# Editing a minibinder against a HigB toxin

The target is a HigB family toxin from a bacterial type II toxin-antitoxin system.

Target sequence: MLHRLSGSDIFSRRIVSRRALRSFVESPKGQKGGAALKAGLDAWYHEVSKANWLSSADIKKRYAHASIVNSQRVVFNIKGNDYRLITAVDFQRGTVWIKWIGTHRDYNDIDAATVEYE

Starting binder sequence: SKEEKMKEFMAIMKDRSQYPKQTSKMMTKEAEDLAKKGDLEDAKETSEELRETLAFMAAEMKQIAKLFMQ

In silico complex, binder last:
């Protein structure tokens, strides 16, 4: 019963923050991704906002190529394999925190388990 | 048991009252740091997102209390 409350039917999921996504799209590296990158992030944002995820297994059902780093950290592929989006997913509270976004090359230098958004 | 259910509910409500406070402290600091850098539009957007996030958390608390009372 109480696990249903982590992603309230009224609000599904709260993603924090869309500023992080916009800032990347406007950055030099995000500009190289153009309209396709923006469309991929918008689609991700829309889908996640409506998702009713109870665990990382639910994430893998929709995003088979997502990397489950630990119990809270999930890495999504955006625009194929070109970009990585690191999140902290709080299943009980229904929040998704954007921790880092960048190219797959820059991701090689990132500790997905611990990175914090600047 | 009824006692175990009440204990679980109280723990959840305590967490849900503390989570908005922690979130507010963090995002307020983020907005302040952006303003100090001169990124005033980003600071405003961060403040707006905080307000929306707090509203989400309040709605969640209301829903939890409603389901417990069933």
């Amino acid at each position: 019963m109480l696990h249903r409350l982590s992603g309230s039917d009224i609000f599904s999921r709260r993603i924090v923050s869309r500023r992080a996504l916009r800032s990347f799209v406007e950055s030099p590296k995000g500009q190289k991704g153009g309209a396709a990158l923006k469309a991929g992030l918008d689609a991700w944002y829309h889908e996640v906002s409506k998702a009713n995820w109870l665990s990382s297994a639910d994430i893998k059902k929709r995003y088979a190529h997502a990397s489950i780093v630990n119990s809270q950290r999930v890495v999504f592929n955006i625009k194929g394999n070109d970009y990585r989006l690191i999140t902290a997913v709080d299943f009980q509270r229904g929040t998704v925190w954007i921790k880092w976004i960048g190219t797959h090359r820059d991701y090689n230098d990132i500790d997905a388990a611990t990175v914090e958004y600047e | 048991s009824k006692e175990e259910k009440m204990k679980e509910f109280m723990a959840i409500m305590k967490d849900r009252s503390q989570y908005p406070k922690q979130t507010s402290k963090m995002m307020t600091k983020e907005a302040e740091d952006l303003a100090k850098k001169g990124d005033l539009e980003d600071a405003k957007e961060t403040s707006e997102e905080l307000r929306e996030t707090l509203a989400f958390m309040a709605a969640e608390m209301k829903q939890i209390a409603k389901l417990f009372m069933q």

Every structure and binding change here comes from a computer model judging predicted interfaces, and none is measured.

## 1. Position 56

Phe56, in the binder's second helix, rests against the target's Phe11, Arg14 and Gly94. What happens with histidine in its place?

The variant is a far poorer predicted binder, and the starting design remains the current lead. The model finds no reliable way to seat it on the target. Histidine is smaller and more polar, so it probably covers this patch less well.

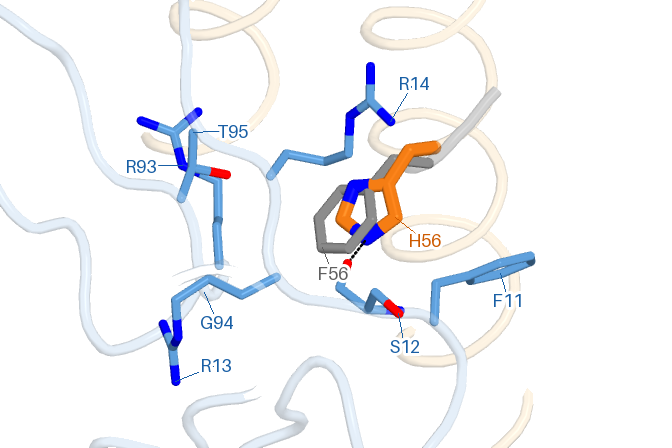
Histidine in place of Phe56 near the target's Phe11, Arg14 and Gly94, with the old side chain gray, the new one orange and target residues blue. Each close-up shows one of several predicted models, with close polar atoms joined by dashes; the description keeps to bonds found in a majority of the models.

## 2. Position 67

Near the end of the second helix, the binder's Leu67 lies against the target's Leu5. How does isoleucine in place of Leu67 compare?

The edit is predicted to be harmless but brings no gain, so it is not kept. Isoleucine meets the target's Leu5 and also Ile10. Either of these similarly sized hydrophobic side chains seems to serve.

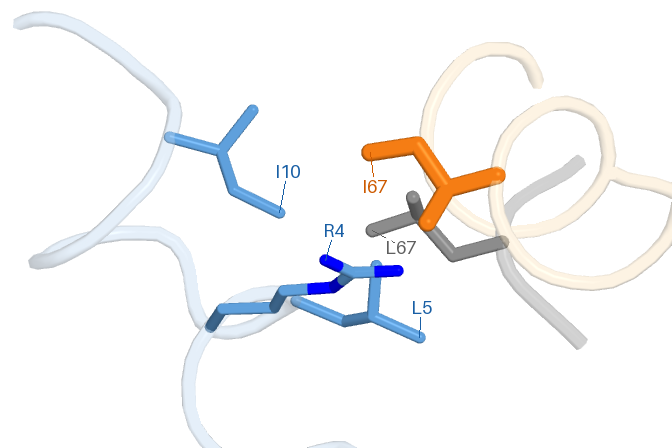
Isoleucine in place of Leu67, with the target's Leu5 and Ile10.

## 3. Positions 12 and 45

Ile12, in the binder's first helix, touches the target's Leu2. Glu45, in the second, lies against the target's Arg19 and forms a salt bridge with Arg22. What follows from asparagine in place of Ile12 together with valine in place of Glu45?

The modelled interface deteriorates sharply, and both edits are dropped. No dependable pose emerges. Asparagine makes a hydrophobic contact polar, while valine removes a charge partner and suits helices less well. Either or both could be responsible.

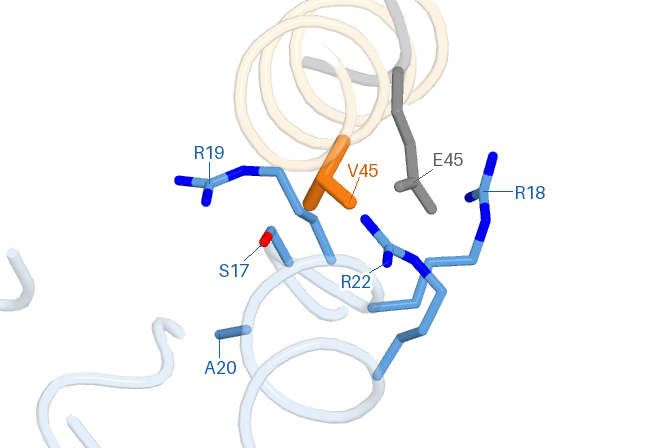
Valine in place of Glu45, overlaid on the earlier design's pose beside the target's Arg19 and Arg22.

## 4. Positions 8 and 49

The binder's Glu8 touches the target's Leu2. Its Glu49 sits against the target's Ser17 and Arg18, pairs with the charge of Arg18, and hydrogen-bonds to Ser17 and the backbone of Arg18 and Arg19; its own backbone bonds to Arg14. What does alanine in place of both Glu8 and Glu49 do?

The pair is predicted to diminish binding greatly and is discarded. The model cannot place the variant with confidence. Losing the polar network around Glu49 is a plausible cause, but the edit at Glu8 cannot be ruled out.

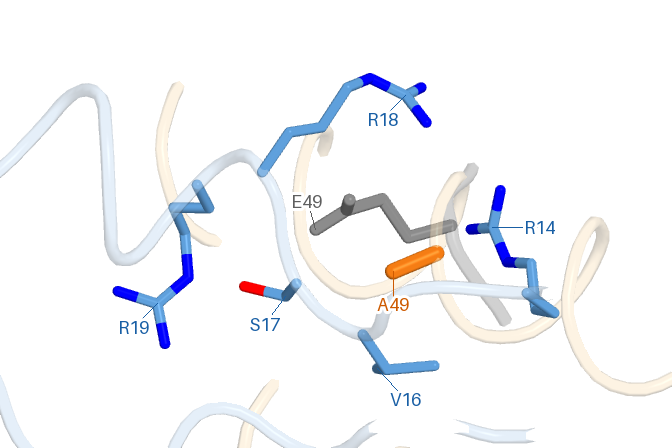
Alanine in place of Glu49, overlaid on the earlier design's pose near the target's Arg14, Ser17, Arg18 and Arg19.

## 5. Position 56

The binder's Phe56 covers the target's Phe11, Arg14 and Gly94. How does the design fare with asparagine in place of Phe56?

It is far inferior by the score, so phenylalanine stays. The binding pose becomes uncertain. Together with the histidine result, this suggests that the patch needs a broad, mostly nonpolar surface that a small amide cannot supply.

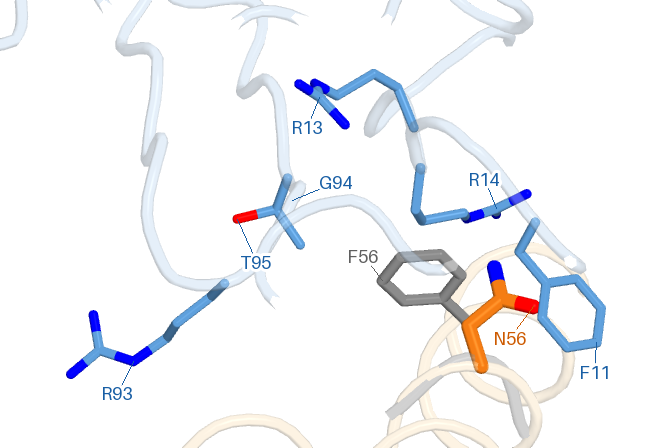
Asparagine in place of Phe56, overlaid on the earlier design's pose among the target's Phe11, Arg14 and Gly94.

## 6. Position 68

Phe68, near the binder's C-terminus, has no consistent contact with the target. What is the effect of tyrosine in place of Phe68?

Predicted binding is essentially unchanged, and the current lead stands. Tyrosine only grazes the target's His3, while the binder's Asp15 gains contact with the target's Leu2. The added hydroxyl probably lies too far toward the edge to matter.

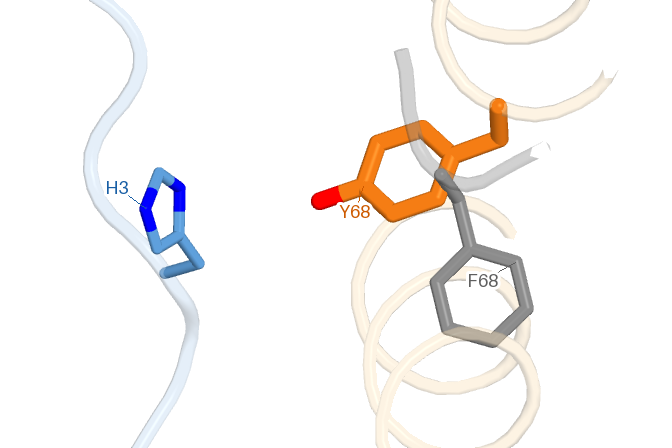
Tyrosine in place of Phe68, with the target's His3.

## 7. Positions 45 and 56

The binder's Glu45 engages the target's Arg19 and Arg22, and its Phe56 rests on the target's Phe11, Arg14 and Gly94. What comes of phenylalanine in place of Glu45 with tyrosine in place of Phe56?

Together they are predicted to be very harmful, and neither is kept. The model settles on no trustworthy complex. The salt bridge to Arg22 is no longer possible, and the tyrosine hydroxyl may fit poorly, but this variant cannot separate those explanations.

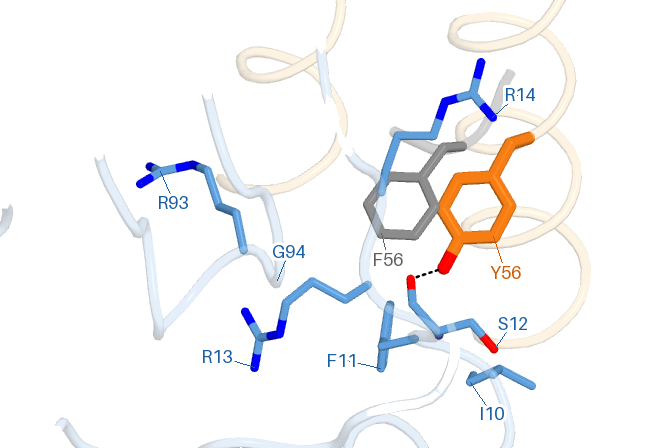
Tyrosine in place of Phe56, near the target's Phe11, Arg14 and Gly94.

## 8. Position 16

Arg16, in the binder's first helix, hydrogen-bonds to the backbone of the target's Gln92 and lies against the target's Arg93, despite their like charges. How does leucine in place of Arg16 perform?

This variant is a poorer predicted binder and is set aside. Leucine hardly reaches Arg93 and cannot bond to Gln92, and the binder's Glu49 loses its bond to the backbone of the target's Arg19. Arginine's reach and hydrogen bond apparently outweigh any repulsion.

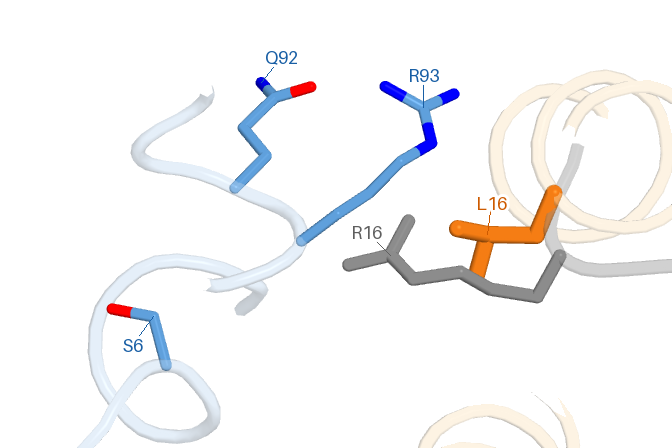
Leucine in place of Arg16, beside the target's Gln92 and Arg93.

## 9. Position 16

The binder's Arg16 again starts against the target's Arg93, bonded to the backbone of Gln92. What about phenylalanine in place of Arg16?

The modelled interface deteriorates, so arginine is retained. The ring does rest on Arg93, but the hydrogen bond is gone. Elsewhere, the binder's Phe56 picks up the target's Thr95, and its Ile12 leaves the target's Leu2. Both replacements at position 16 lack a side-chain hydrogen-bond donor, which may be their shared weakness.

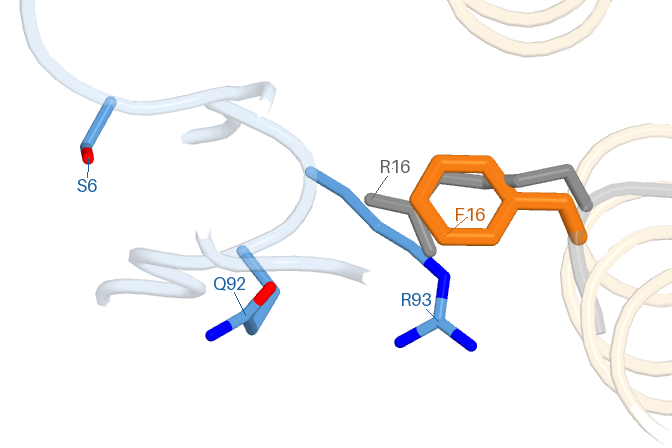
Phenylalanine in place of Arg16, beside the target's Gln92 and Arg93.

## 10. Position 34

Leu34, late in the binder's first helix, leans on the target's Arg19. What results from serine in place of Leu34?

Serine is predicted to diminish binding severely and is not carried forward. No convincing pose is found. Leucine may shelter the nonpolar stem of Arg19 and steady the binder's own helix, jobs for which a small polar residue is poorly suited.

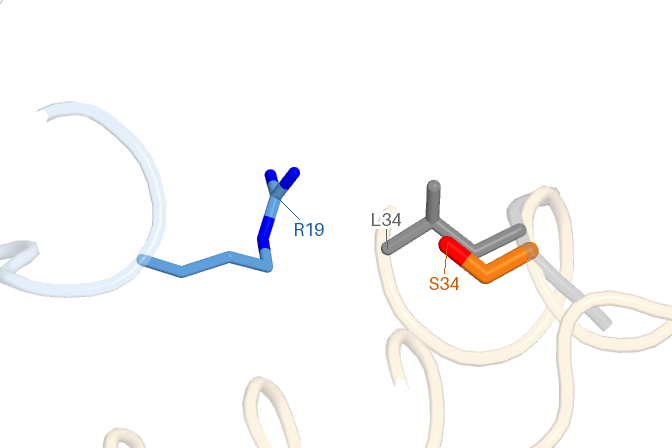
Serine in place of Leu34, overlaid on the earlier design's pose next to the target's Arg19.

## 11. Positions 59 and 60

In the second helix, the binder's Ala59 brushes the target's Phe11, and its Glu60 lightly touches the target's Leu5 to Gly7 and Gln92 to Gly94. What happens with proline in place of Ala59 and lysine in place of Glu60?

The variant is far inferior by the score, leaving the current lead in place. Its position on the target is unresolved. Proline may kink the helix, and lysine brings positive charge to an arginine-rich surface, so the blame cannot be assigned to one edit.

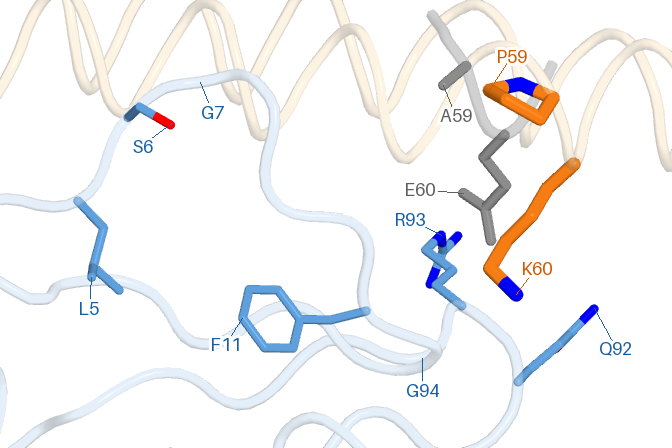
Proline in place of Ala59 and lysine in place of Glu60, near the target's Leu5, Phe11 and Arg93.

## 12. Positions 56 and 68

The binder's Phe56 sits on the target's Phe11, Arg14 and Gly94, while its Phe68 makes no lasting contact. How does tryptophan in place of Phe56 fare alongside tyrosine in place of Phe68?

The variant is a better predicted binder and becomes the current lead, with both edits. Tryptophan spreads across the target's Arg13, Arg14, Gly94 and Thr95 and hydrogen-bonds to Ser12, whereas tyrosine just skims the target's Leu5. Since Tyr68 alone made no difference, tryptophan probably supplies the gain. It appears to add a polar bond while providing the broad surface that histidine and asparagine lack.

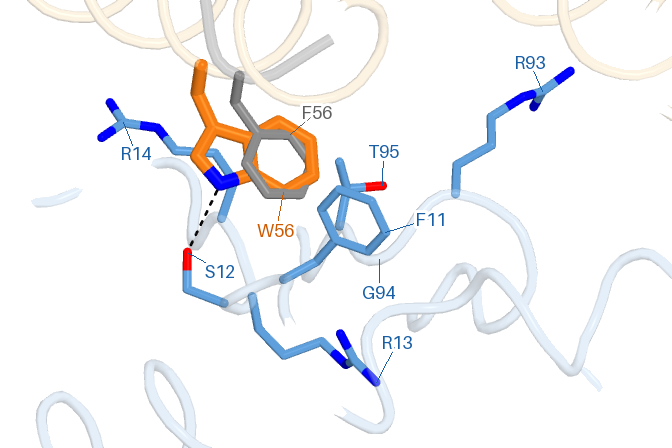
Tryptophan in place of Phe56, with the target's Ser12, Arg13, Arg14, Gly94 and Thr95.

## 13. Position 42

Asp42, early in the binder's second helix, touches the target's Arg19 and forms a salt bridge with Arg22. What does serine in place of Asp42 change?

The two designs are about level by the score, and aspartate stays. Serine hydrogen-bonds to Arg22, and the binder's Glu49 gains a salt bridge with the target's Arg14. These contacts may offset the lost charge pair.

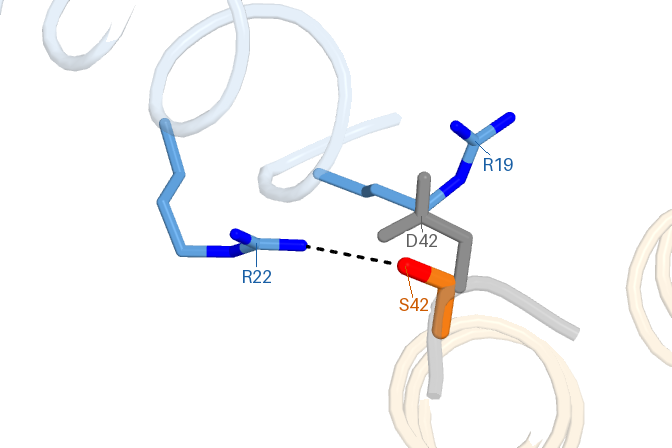
Serine in place of Asp42, with the target's Arg19 and Arg22.

## 14. Position 45

The binder's Glu45 lies along the target's Arg19 and pairs with Arg22. What is the result of proline in place of Glu45?

The edit is predicted to be very harmful and is rejected. The model offers no credible docking. Proline removes the charge and probably disturbs the helix. Every variant lacking Glu45 has fared badly, which hints that the acid matters, though the others each carried a second edit.

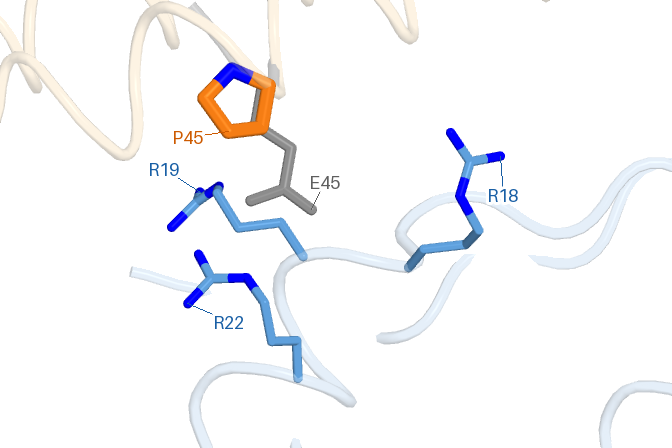
Proline in place of Glu45, overlaid on the earlier design's pose near the target's Arg18, Arg19 and Arg22.

## 15. Position 19

Tyr19, in the binder's first helix, rests on the target's Arg93 and Thr95 and hydrogen-bonds to Thr95 and Trp97. How does histidine in place of Tyr19 compare?

Histidine is predicted to diminish binding, so the current lead keeps tyrosine. The smaller ring retains only the contact with Arg93, probably because it cannot reach as far as the tyrosine hydroxyl. The binder's Trp56 also loses the target's Gly94, and a new hydrogen bond from the binder's Gln22 to Arg93 does not appear to compensate.

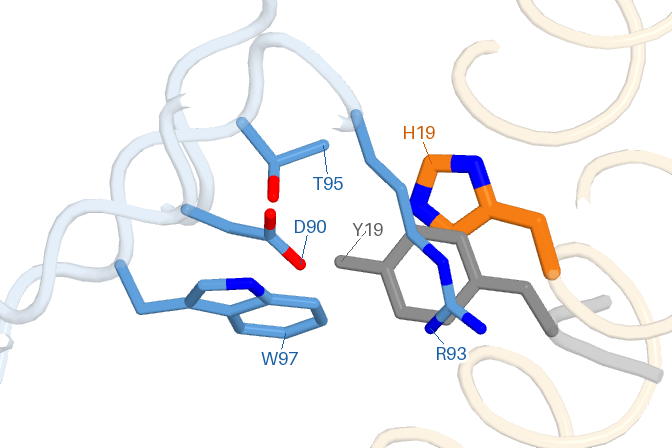
Histidine in place of Tyr19, with the target's Arg93, Thr95 and Trp97.

## 16. Position 49

In the current lead, Glu49 touches the target's Ser17 and Arg18, hydrogen-bonds to the backbone of Arg18, and bonds through its own backbone to Arg14. What follows from aspartate in place of Glu49?

The modelled interface improves, and this variant becomes the current lead. Aspartate no longer lies against Arg18, but it keeps the hydrogen bonds and the Ser17 contact and adds a salt bridge with Arg14. Unlike alanine, it preserves the acidic group, and its shorter side chain may hold that group in a better position.

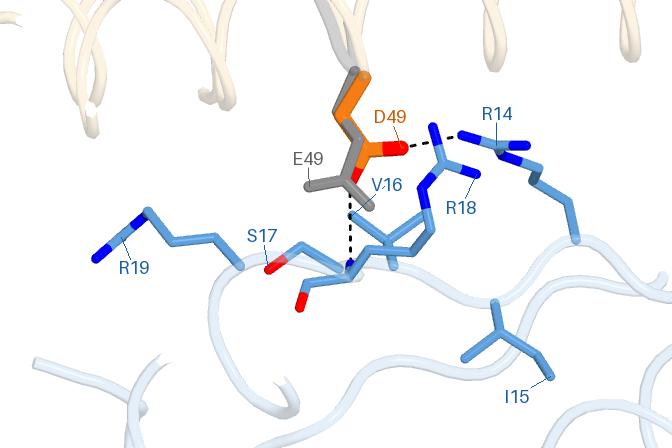
Aspartate in place of Glu49, among the target's Arg14, Ser17 and Arg18.

## 17. Position 60

The binder's Glu60 now forms a salt bridge with the target's Arg4 and rests on Phe11. What does glutamine in place of Glu60 do?

The edit is predicted to boost binding and is kept. Glutamine gives up the salt bridge, stays on Phe11 and hydrogen-bonds to the backbone of the target's Arg93. The binder's Glu8 also regains contact with the target's Leu2. A neutral amide can donate a hydrogen bond where a carboxylate cannot, and it may sit more comfortably beside an aromatic ring.

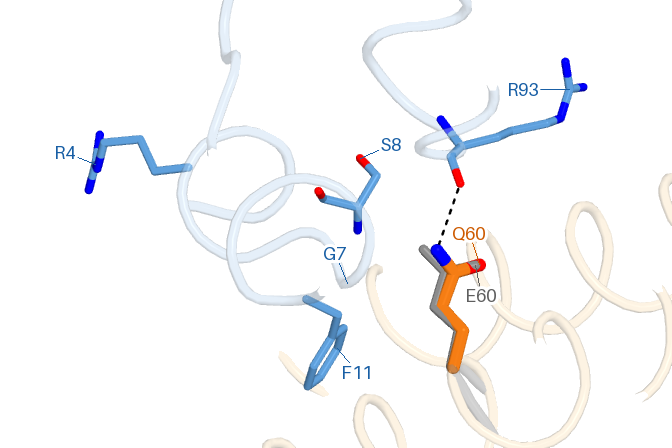
Glutamine in place of Glu60, with the target's Arg4, Phe11 and Arg93.

## The final design

The best design overall carries Asp49, Trp56, Gln60 and Tyr68. It is a far better predicted binder than the starting design, and the model is confident of its interface.

Final binder sequence: SKEEKMKEFMAIMKDRSQYPKQTSKMMTKEAEDLAKKGDLEDAKETSEDLRETLAWMAAQMKQIAKLYMQ

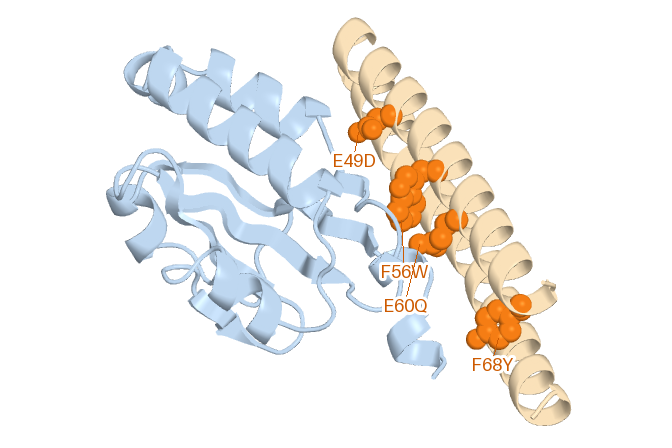
The whole final complex, with the target pale blue, the binder pale orange and the side chains that differ from the start as orange spheres.

## What the predictions favor

The predictions favor acidic binder residues facing the target's Arg14, Arg18, Arg19 and Arg22. Aspartate is preferred at position 49, and Glu45 looks worth keeping, while position 42 tolerates serine. The binder's Glu30 and Glu52 also form salt bridges here but were not varied. Leu34 supplies a hydrophobic contact with the target's Arg19.

Binder position 56 favors a large aromatic side chain, with tryptophan the best tried, over the target's Ser12 to Arg14, Gly94 and Thr95. Around the target's Gln92 to Trp97, the model prefers long side chains that can donate hydrogen bonds: the binder's Arg16, Tyr19 and Gln60. The conservative edits at binder positions 67 and 68 matter little on their own.

The predictions argue against smaller, more polar residues at binder positions 19, 34 and 56, purely hydrophobic replacements for Arg16, and proline within the second helix.